The starting design is a 122-residue nanobody that sits across the strands and neighbouring loops of its target, the putative S-adenosyl-L-methionine-dependent methyltransferase TehB from Gammaproteobacteria.

Target: MSHIVIPSHWRVKRSTPFFTKDNIPPSLLTHHNTAEGIYGQICVMQGTVIFYGFADEQATEPEKRIVINAGEFAVSPPQYWHRVELSEDAQFNINFWSEKDHEGSKVMQQSKIHNQPIENLFEDTDR

Starting nanobody: EVQLVESGGGLVQPGGSLTLSCAASGFTFRRSQMAWYRQAPGKKRELVAGISLVGNTFYMDSVKGRFTISRDNAKNSVYLQMNSLRAEDTAVYYCARMPVGLLTLSPGNLSWGQGTLVTVSS

Co-folded model of the target and the binder:
């Protein structure tokens, strides 16, 4: 299994403010993805963020579950449907990276199908 | 070989000010997020302030309005300006950077400096 490293030729497109459970945009708690060519780096500074990956926009069962602890980051590839879940003390932000210049300002979009938060979908389970 | 060297700690009276500095080497500083943590006697290390690679900042509630984190990418340095210091700010302060991706589960996921002691007398 290879380590994820931010390649030196990637350029940051956008960096969000730091989020907690109190100010996180609701769209991150529902199915969303990044634009073509845009990688999302989820950087956890405190607490825990759980990443749930989905095979497509319609999927209700995640195909991937990644626990991101303080001091870690995970990278979501372009156009990959996912959502996050936060611990009570979570504090994190997202850096959006691209391999090349993009003319548009849009870096992510929310699912029109799964636009309400899903709680406790896979708490305490690896299945 | 990541190196983070904190300096600027010392003894100060309540209401006083200090500036902490952290000199970084061994990594691409301008592409890293940086933070200050502190550890008071008998307590766990806690996040004080952080700064993203584009300059977005956050602060723990008890230091908001009193502390300012900043970075100078040309000098590979991060700073913590501490004003209106209180006795409860007494701690060892640590500079840290976001070290690795998820597939690297090594101990010390944050790279740490050795720390600099701040003592607020009273």
């Amino acid at each position: 299994m290879s380590h994820i490293v931010i390649p030196s030729h990637w350029r940051v497109k956008r960096s969000t403010p730091f989020f907690t459970k109190d100010n996180i945009p609701p769209s991150l708690l529902t199915h969303h993805n990044t634009a073509e060519g845009i990688y999302g780096q989820i950087c956890v500074m405190q607490g825990t963020v759980i990443f749930y990956g989905f095979a497509d926009e319609q999927a209700t069962e995640p195909e991937k579950r990644i626990v991101i602890n303080a001091g870690e980051f995970a990278v979501s590839p372009p156009q990959y449907w996912h959502r996050v879940e936060l611990s009570e003390d979570a504090q994190f932000n997202i850096n959006f990276w691209s391999e090349k210049d993009h003319e548009g300002s849009k870096v992510m979009q929310q699912s029109k199908i799964h636009n309400q938060p899903i709680e406790n979908l896979f708490e305490d389970t690896d299945r | 070989e990541v190196q983070l060297v904190e300096s600027g700690g010392g003894l100060v009276q309540p209401g006083g000010s200090l500036t902490l500095s952290c000199a970084a080497s061994g990594f691409t500083f301008r592409r890293s997020q940086m933070a200050w943590y502190r550890q008071a006697p008998g307590k766990k290390r806690e996040l004080v302030a952080g700064i993203s690679l584009v300059g977005n900042t956050f602060y723990m509630d008890s230091v908001k309005g009193r502390f300012t984190i900043s970075r100078d990418n040309a000098k590979n340095s991060v700073y913590l300006q501490m004003n209106s210091l209180r006795a409860e700010d007494t701690a060892v302060y640590y500079c840290a950077r976001m070290p690795v991706g998820l597939l690297t589960l090594s101990p010390g996921n944050l790279s740490w400096g050795q720390g600099t002691l701040v003592t607020v007398s009273s």

Numbering is sequential along each chain, not by an antibody scheme, and residues are the binder's unless assigned to the target. In CDR1, R31 hydrogen-bonds to the backbone of target P7 and W10, and Q33 to target N93 and N95. CDR2 lies against target V12, S15 and F18, while CDR3 covers the patch around target C43, M45 and F73. Framework Y37 and L47 also reach target M45. The structures and binding effects here, however plausible, are only predictions, not measurements.

Each step is compared with the parent sequence, meaning the best design so far.

## Step 1: G50, L53, L102

With G50L/L53M/L102I in place, binding is expected to decrease. No reliable pose emerges, so the cause is uncertain. Leucine may crowd the spot where G50 grazes target F18, and methionine may fit target V12 and W97 less well than L53. The parent sequence stays.

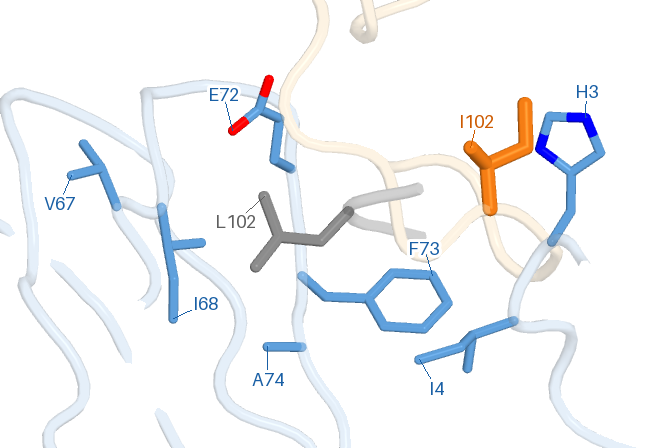
L102I overlaid on the parent pose, with the old side chain gray, the new one orange and target residues, including I4 and F73, blue. Only one of the repeated predictions is pictured each time, with dashes for its possible hydrogen bonds; the text follows the consensus of the predictions, so the two can differ.

## Step 2: G50, S52, V100

G50I/S52T/V100L yields a much looser predicted binder, with no dependable pose. In the parent sequence, G50 and S52 both sit by target F18, and V100 brushes target F73. Two beta-branched side chains may be too bulky beside target F18.

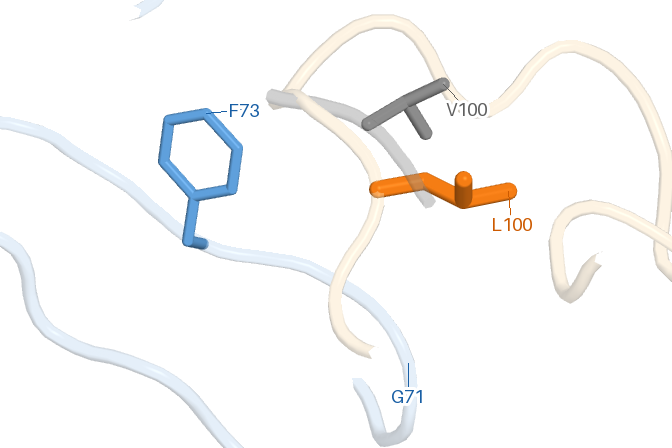
V100L beside target G71 and F73.

## Step 3: R31, Q33, L102

Adding R31G/Q33F/L102A should make binding far weaker. The variant cannot be placed confidently, but glycine and phenylalanine cannot supply the side-chain hydrogen bonds of R31 and Q33, and alanine offers target F73 less surface.

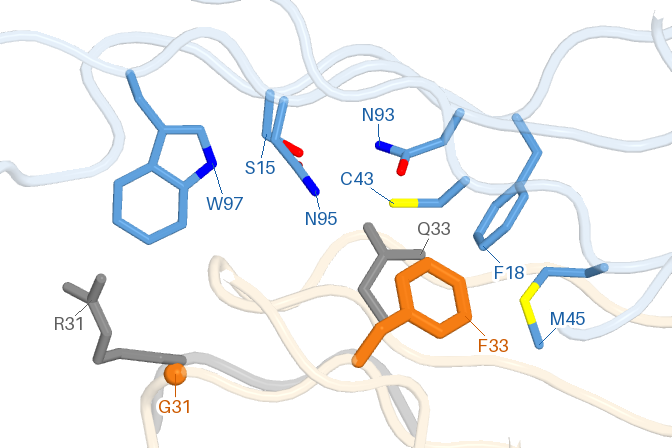
Q33F and R31G with target N93, N95 and W97.

## Step 4: F58, T104, L110

For F58Y/T104L/L110F, the computed verdict is stabilizing for binding. Y58 keeps the contacts with target F18 and Q91. L104 reaches target Y39 and V75, where threonine had no steady partner. L110 rested only on target G71, whereas F110 also covers target M45 and E72 and forms a backbone hydrogen bond with target G71.

The extra buried surface plausibly outweighs losses such as Q33's bond to target N95. All three mutations enter the parent sequence.

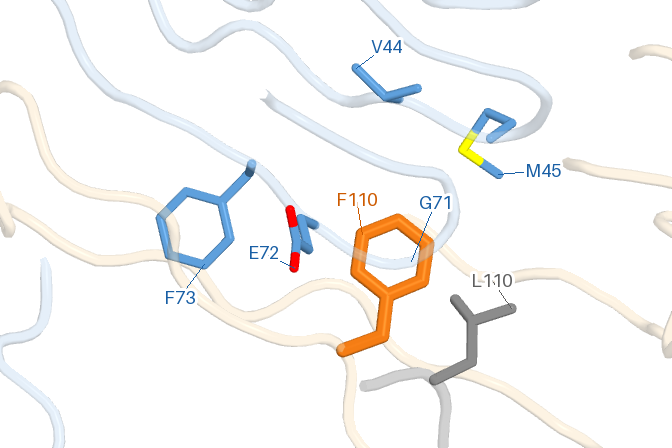
L110F with target M45, G71 and E72.

## Step 5: Q33, Y58, P99

Once Q33V/Y58A/P99R is introduced, binding is expected to fall sharply. The pose is unresolved, but valine cannot keep Q33's hydrogen bond to target N93, alanine removes the ring lying on target F18, and arginine puts a charge where proline meets target F73.

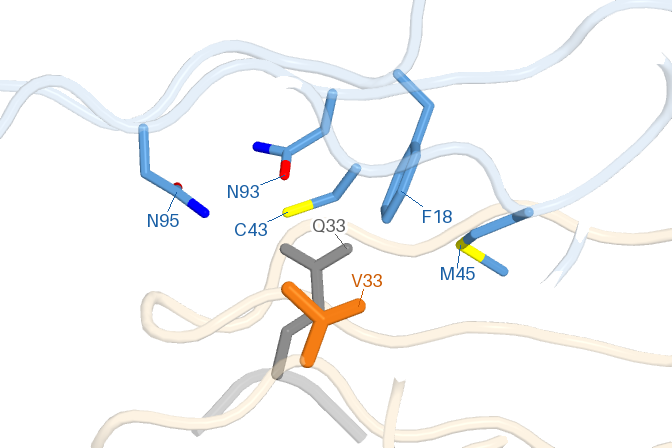
Q33V near target F18, N93 and N95.

## Step 6: Q33, A35, P107

Applying Q33K/A35L/P107M gives a far looser binder in the model, without a trustworthy pose. Lysine may bury an unpaired charge near target N93, and leucine may crowd target M45, which A35 just reaches.

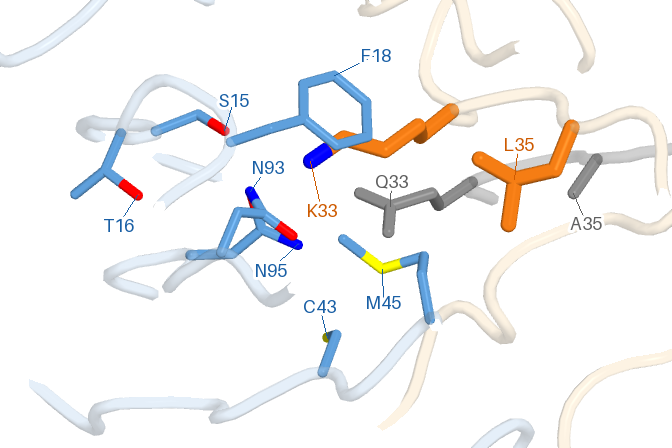
Q33K and A35L with target M45, N93 and N95.

## Step 7: Q33, Y58, L103, F110

Q33R/Y58F/L103R/F110L should weaken binding greatly. With no convincing structure, I can only suspect the charges introduced near target N93 and V75, along with the reversal of two mutations from step 4.

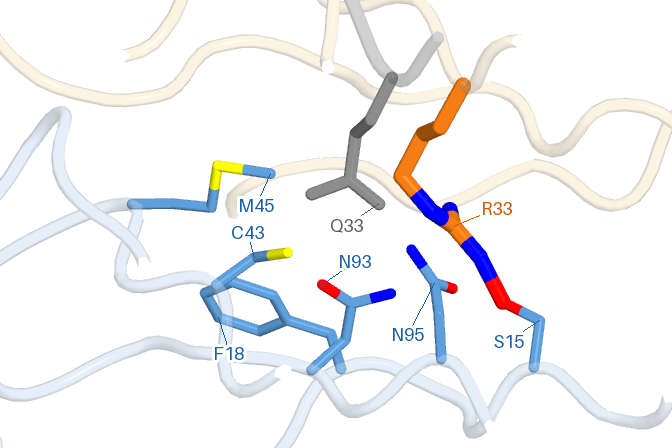
Q33R near target F18, C43 and N93.

## Step 8: M98, L102, S106

The prediction for M98W/L102F/S106G is destabilizing for binding. W98 spreads beyond target C43 and F73 onto target M45, E72 and their neighbours, but F110 loses those same two residues, which suggests the rings compete for space. F102 also lacks L102's backbone bond to target I4. The parent sequence is unchanged.

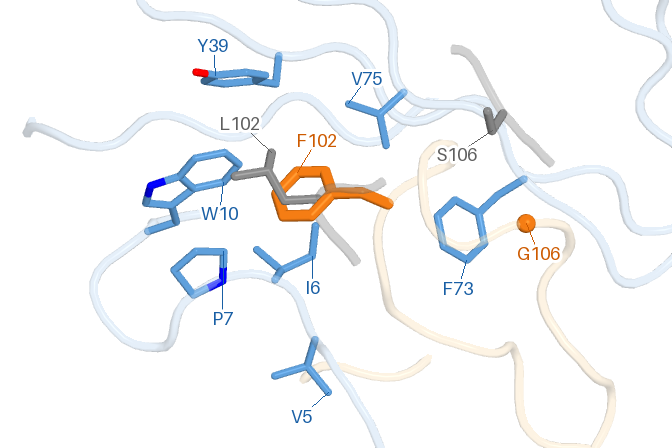
L102F and S106G with target I6, W10, F73 and V75.

## Step 9: R31, M98, L102, L104

In the R31L/M98N/L102I/L104I variant, binding is expected to drop steeply, and the pose is uncertain. Leucine cannot reproduce R31's hydrogen bonds to the target backbone, and polar asparagine probably suits target C43 and F73 less well than methionine.

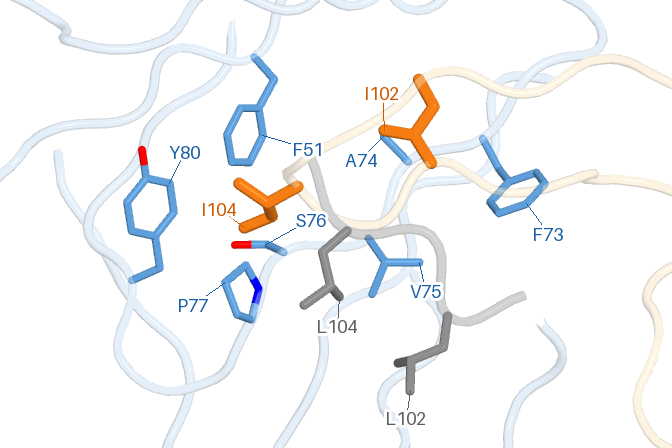
L102I and L104I overlaid on the parent pose, near target F73, V75 and Y80.

## Step 10: Q33, L103, N109

Q33N/L103I/N109G yields a much tighter predicted binder. N33 keeps the amide on a shorter side chain, bonds to both target N93 and N95 rather than just the first, and shifts its packing from target F18 to M45. I103 settles against target I4 and F73, where leucine only skimmed target V75. Position 109 remains marginal, though glycine may let the loop relax.

M98 gains target G71 and E72, while V100 loses a backbone bond to target I6. No single mutation can take the credit, and all three are carried forward.

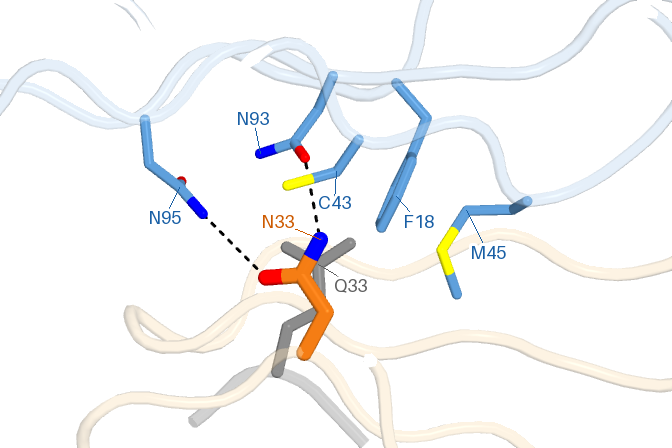
Q33N with target M45, N93 and N95.

## Step 11: L53, V54, L102

Adding L53K/V54D/L102R should make binding much weaker. Three hydrophobic residues become charged: L53 on target V12, N95 and W97, V54 on target S15, and L102 on target I6, P7, W10 and Y39. Without a reliable pose, their effects cannot be separated.

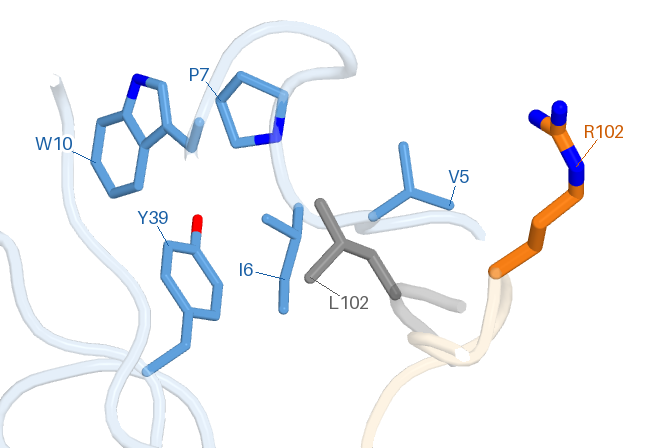
L102R near target I6, W10 and Y39.

## Step 12: L53, L102, L105

L53K/L102R/L105S is computed to be strongly destabilizing for binding, again without a settled pose. Two of the same charges recur, and serine replaces the leucine resting on target I66. Lost hydrophobic packing is one possible cause.

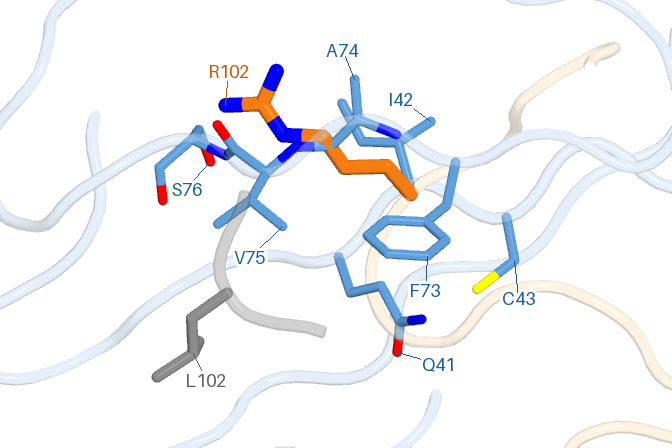
L102R overlaid on the parent pose, near target Q41, F73 and V75.

## Step 13: L53, G101, G108

With L53H/G101Q/G108K, binding is expected to decrease greatly. The placement is unclear, but histidine is more polar than the leucine against target V12 and W97, and both glycines lie close to the target, perhaps without room for side chains.

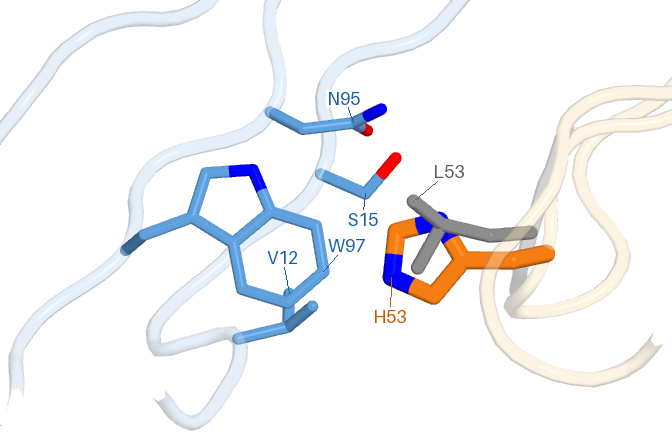
L53H with target V12, N95 and W97.

## Step 14: R31, Y58, G101, L105

R31L/Y58F/G101D/L105A gives a looser modelled binder. L31 still touches target W97 but loses the bonds to target P7 and W10. A105 lets go of target I66, D101 finds no steady partner, and nearby P99 loses its backbone bond to target Q41. F58's added contact with target M45 apparently does not compensate.

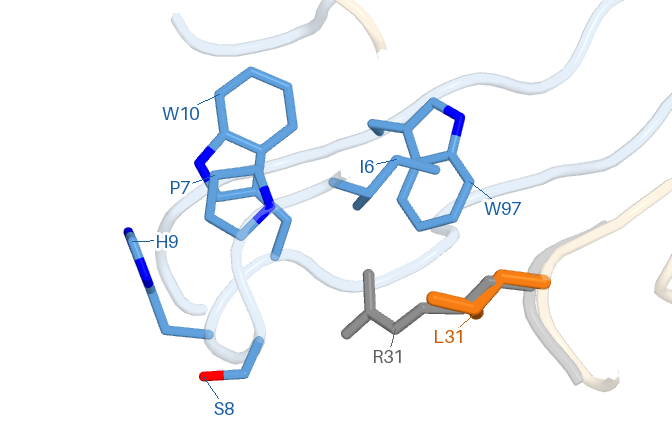
R31L beside target P7, W10 and W97.

## Step 15: N56, M98, L104

Introducing N56S/M98Y/L104A should leave binding far weaker. S56 loses asparagine's bond to the backbone of target T16. A104 gives up packing against target K64 and I66 and backbone pairing with target V75, while S106 loses its bonds to target F73. Y98 gains a bond to target V44, but the loosening of CDR3 probably matters more.

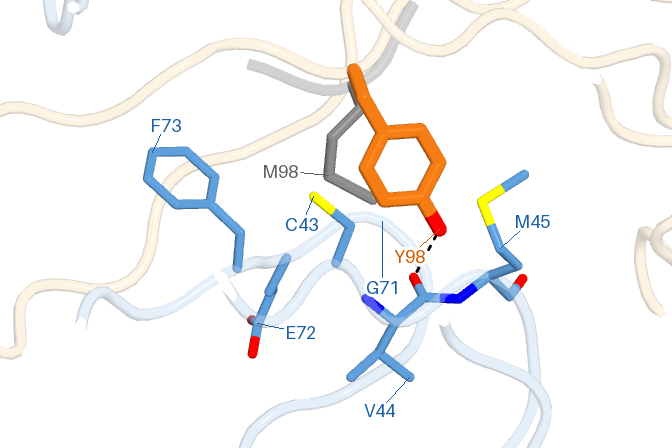
M98Y with target C43, V44, M45 and F73.

## Step 16: S52, M98, P99, L104

The predicted verdict on S52D/M98L/P99A/L104W is heavily destabilizing for binding. No firm pose explains it, though aspartate puts a charge beside target F18, and the other mutations alter CDR3 where it meets target F73 and V75.

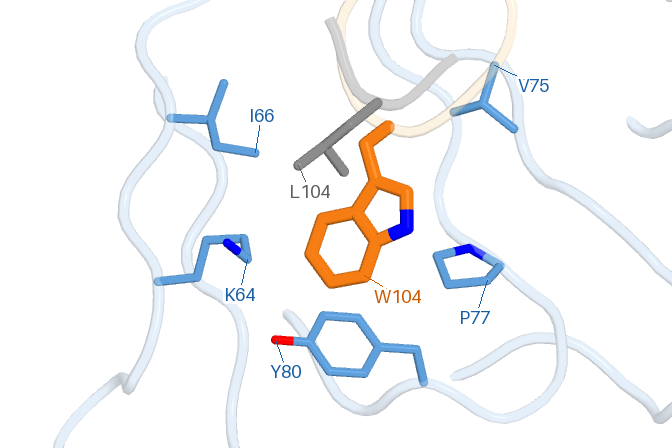
L104W near target K64, I66 and V75.

## Step 17: V54, L102, L105, P107

Once V54D/L102R/L105S/P107K is made, binding is expected to increase. Where L102 only packed, R102 pairs its backbone with target V5 and I6, hydrogen-bonds to the backbone of target P7 and W10, and lies against target W97. R31 gives up those last three contacts, so one arginine effectively replaces another at a loop whose carbonyls likely suit a guanidinium group.

D54 adds a bond to the backbone of target S15, position 105 moves from target I66 to A74, and K107 only grazes target E72. This becomes the parent sequence. Three of these mutations appeared in step 11 or 12, which casts suspicion on L53K there without isolating it.

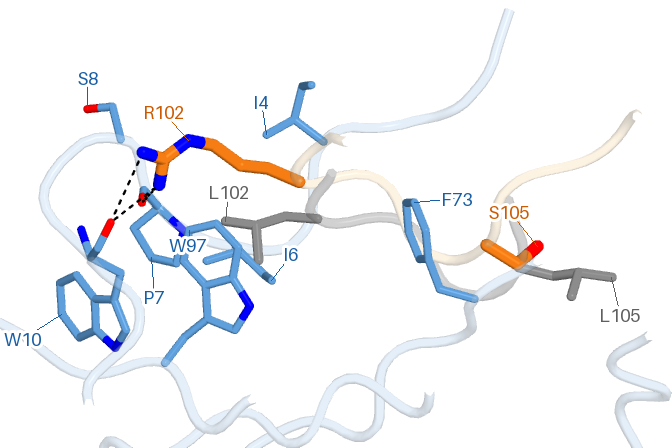
L102R and L105S with target I6, P7, W10 and W97.

## Step 18: S52, S105, S106

S52T/S105N/S106M yields a far looser predicted binder that cannot be placed reliably. S106 hydrogen-bonds to the backbone of target F73 through both its own backbone and its hydroxyl, which methionine lacks. Threonine may also crowd target F18.

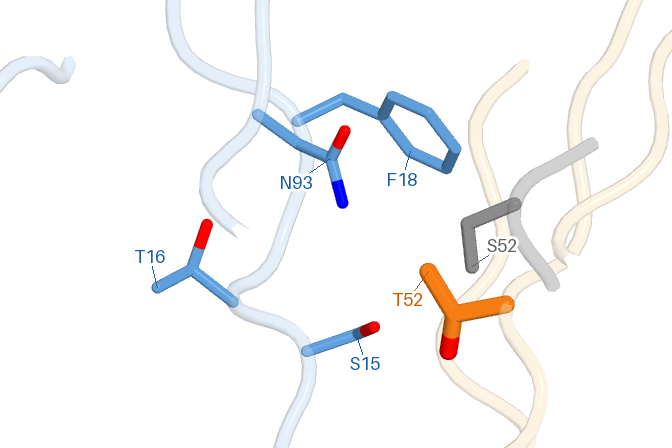
S52T near target S15, T16 and F18.

## The resulting design

The best design is the one from step 17, predicted to bind far better than the start. It carries Q33N/V54D/F58Y/L102R/L103I/T104L/L105S/P107K/N109G/L110F.

Final sequence: EVQLVESGGGLVQPGGSLTLSCAASGFTFRRSNMAWYRQAPGKKRELVAGISLDGNTYYMDSVKGRFTISRDNAKNSVYLQMNSLRAEDTAVYYCARMPVGRILSSKGGFSWGQGTLVTVSS

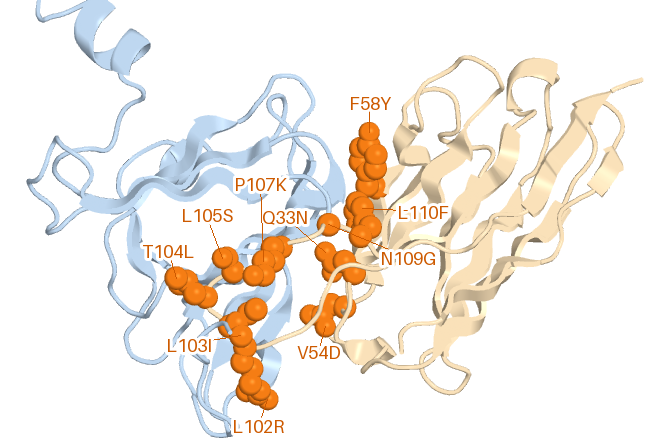
The final complex, with the target pale blue, the binder pale orange and side chains that differ from the start as orange spheres.

Because the mutations come in groups, single-position preferences are inferences. The predictions favor a CDR3 that hydrogen-bonds to target backbone: R102 at the target loop from V5 to W10, and L104 and S106 along the target strand at V75 and F73. They also favor hydrophobic cover over target C43, M45 and F73, supplied by M98, P99, I103 and F110.

Elsewhere, they favor a short neutral amide at 33 facing target N93, leucine at 53 against target V12, and a small S52 and aromatic Y58 around target F18. Y37, D54 and N56 add further bonds to target backbone.

The combinations they disfavor include bulk at 50, branching or charge at 52, hydrophobic or positive residues at 33, and replacements of L53, M98 or S106. Charge appears to fit best where it finds hydrogen-bond partners or stays at the rim.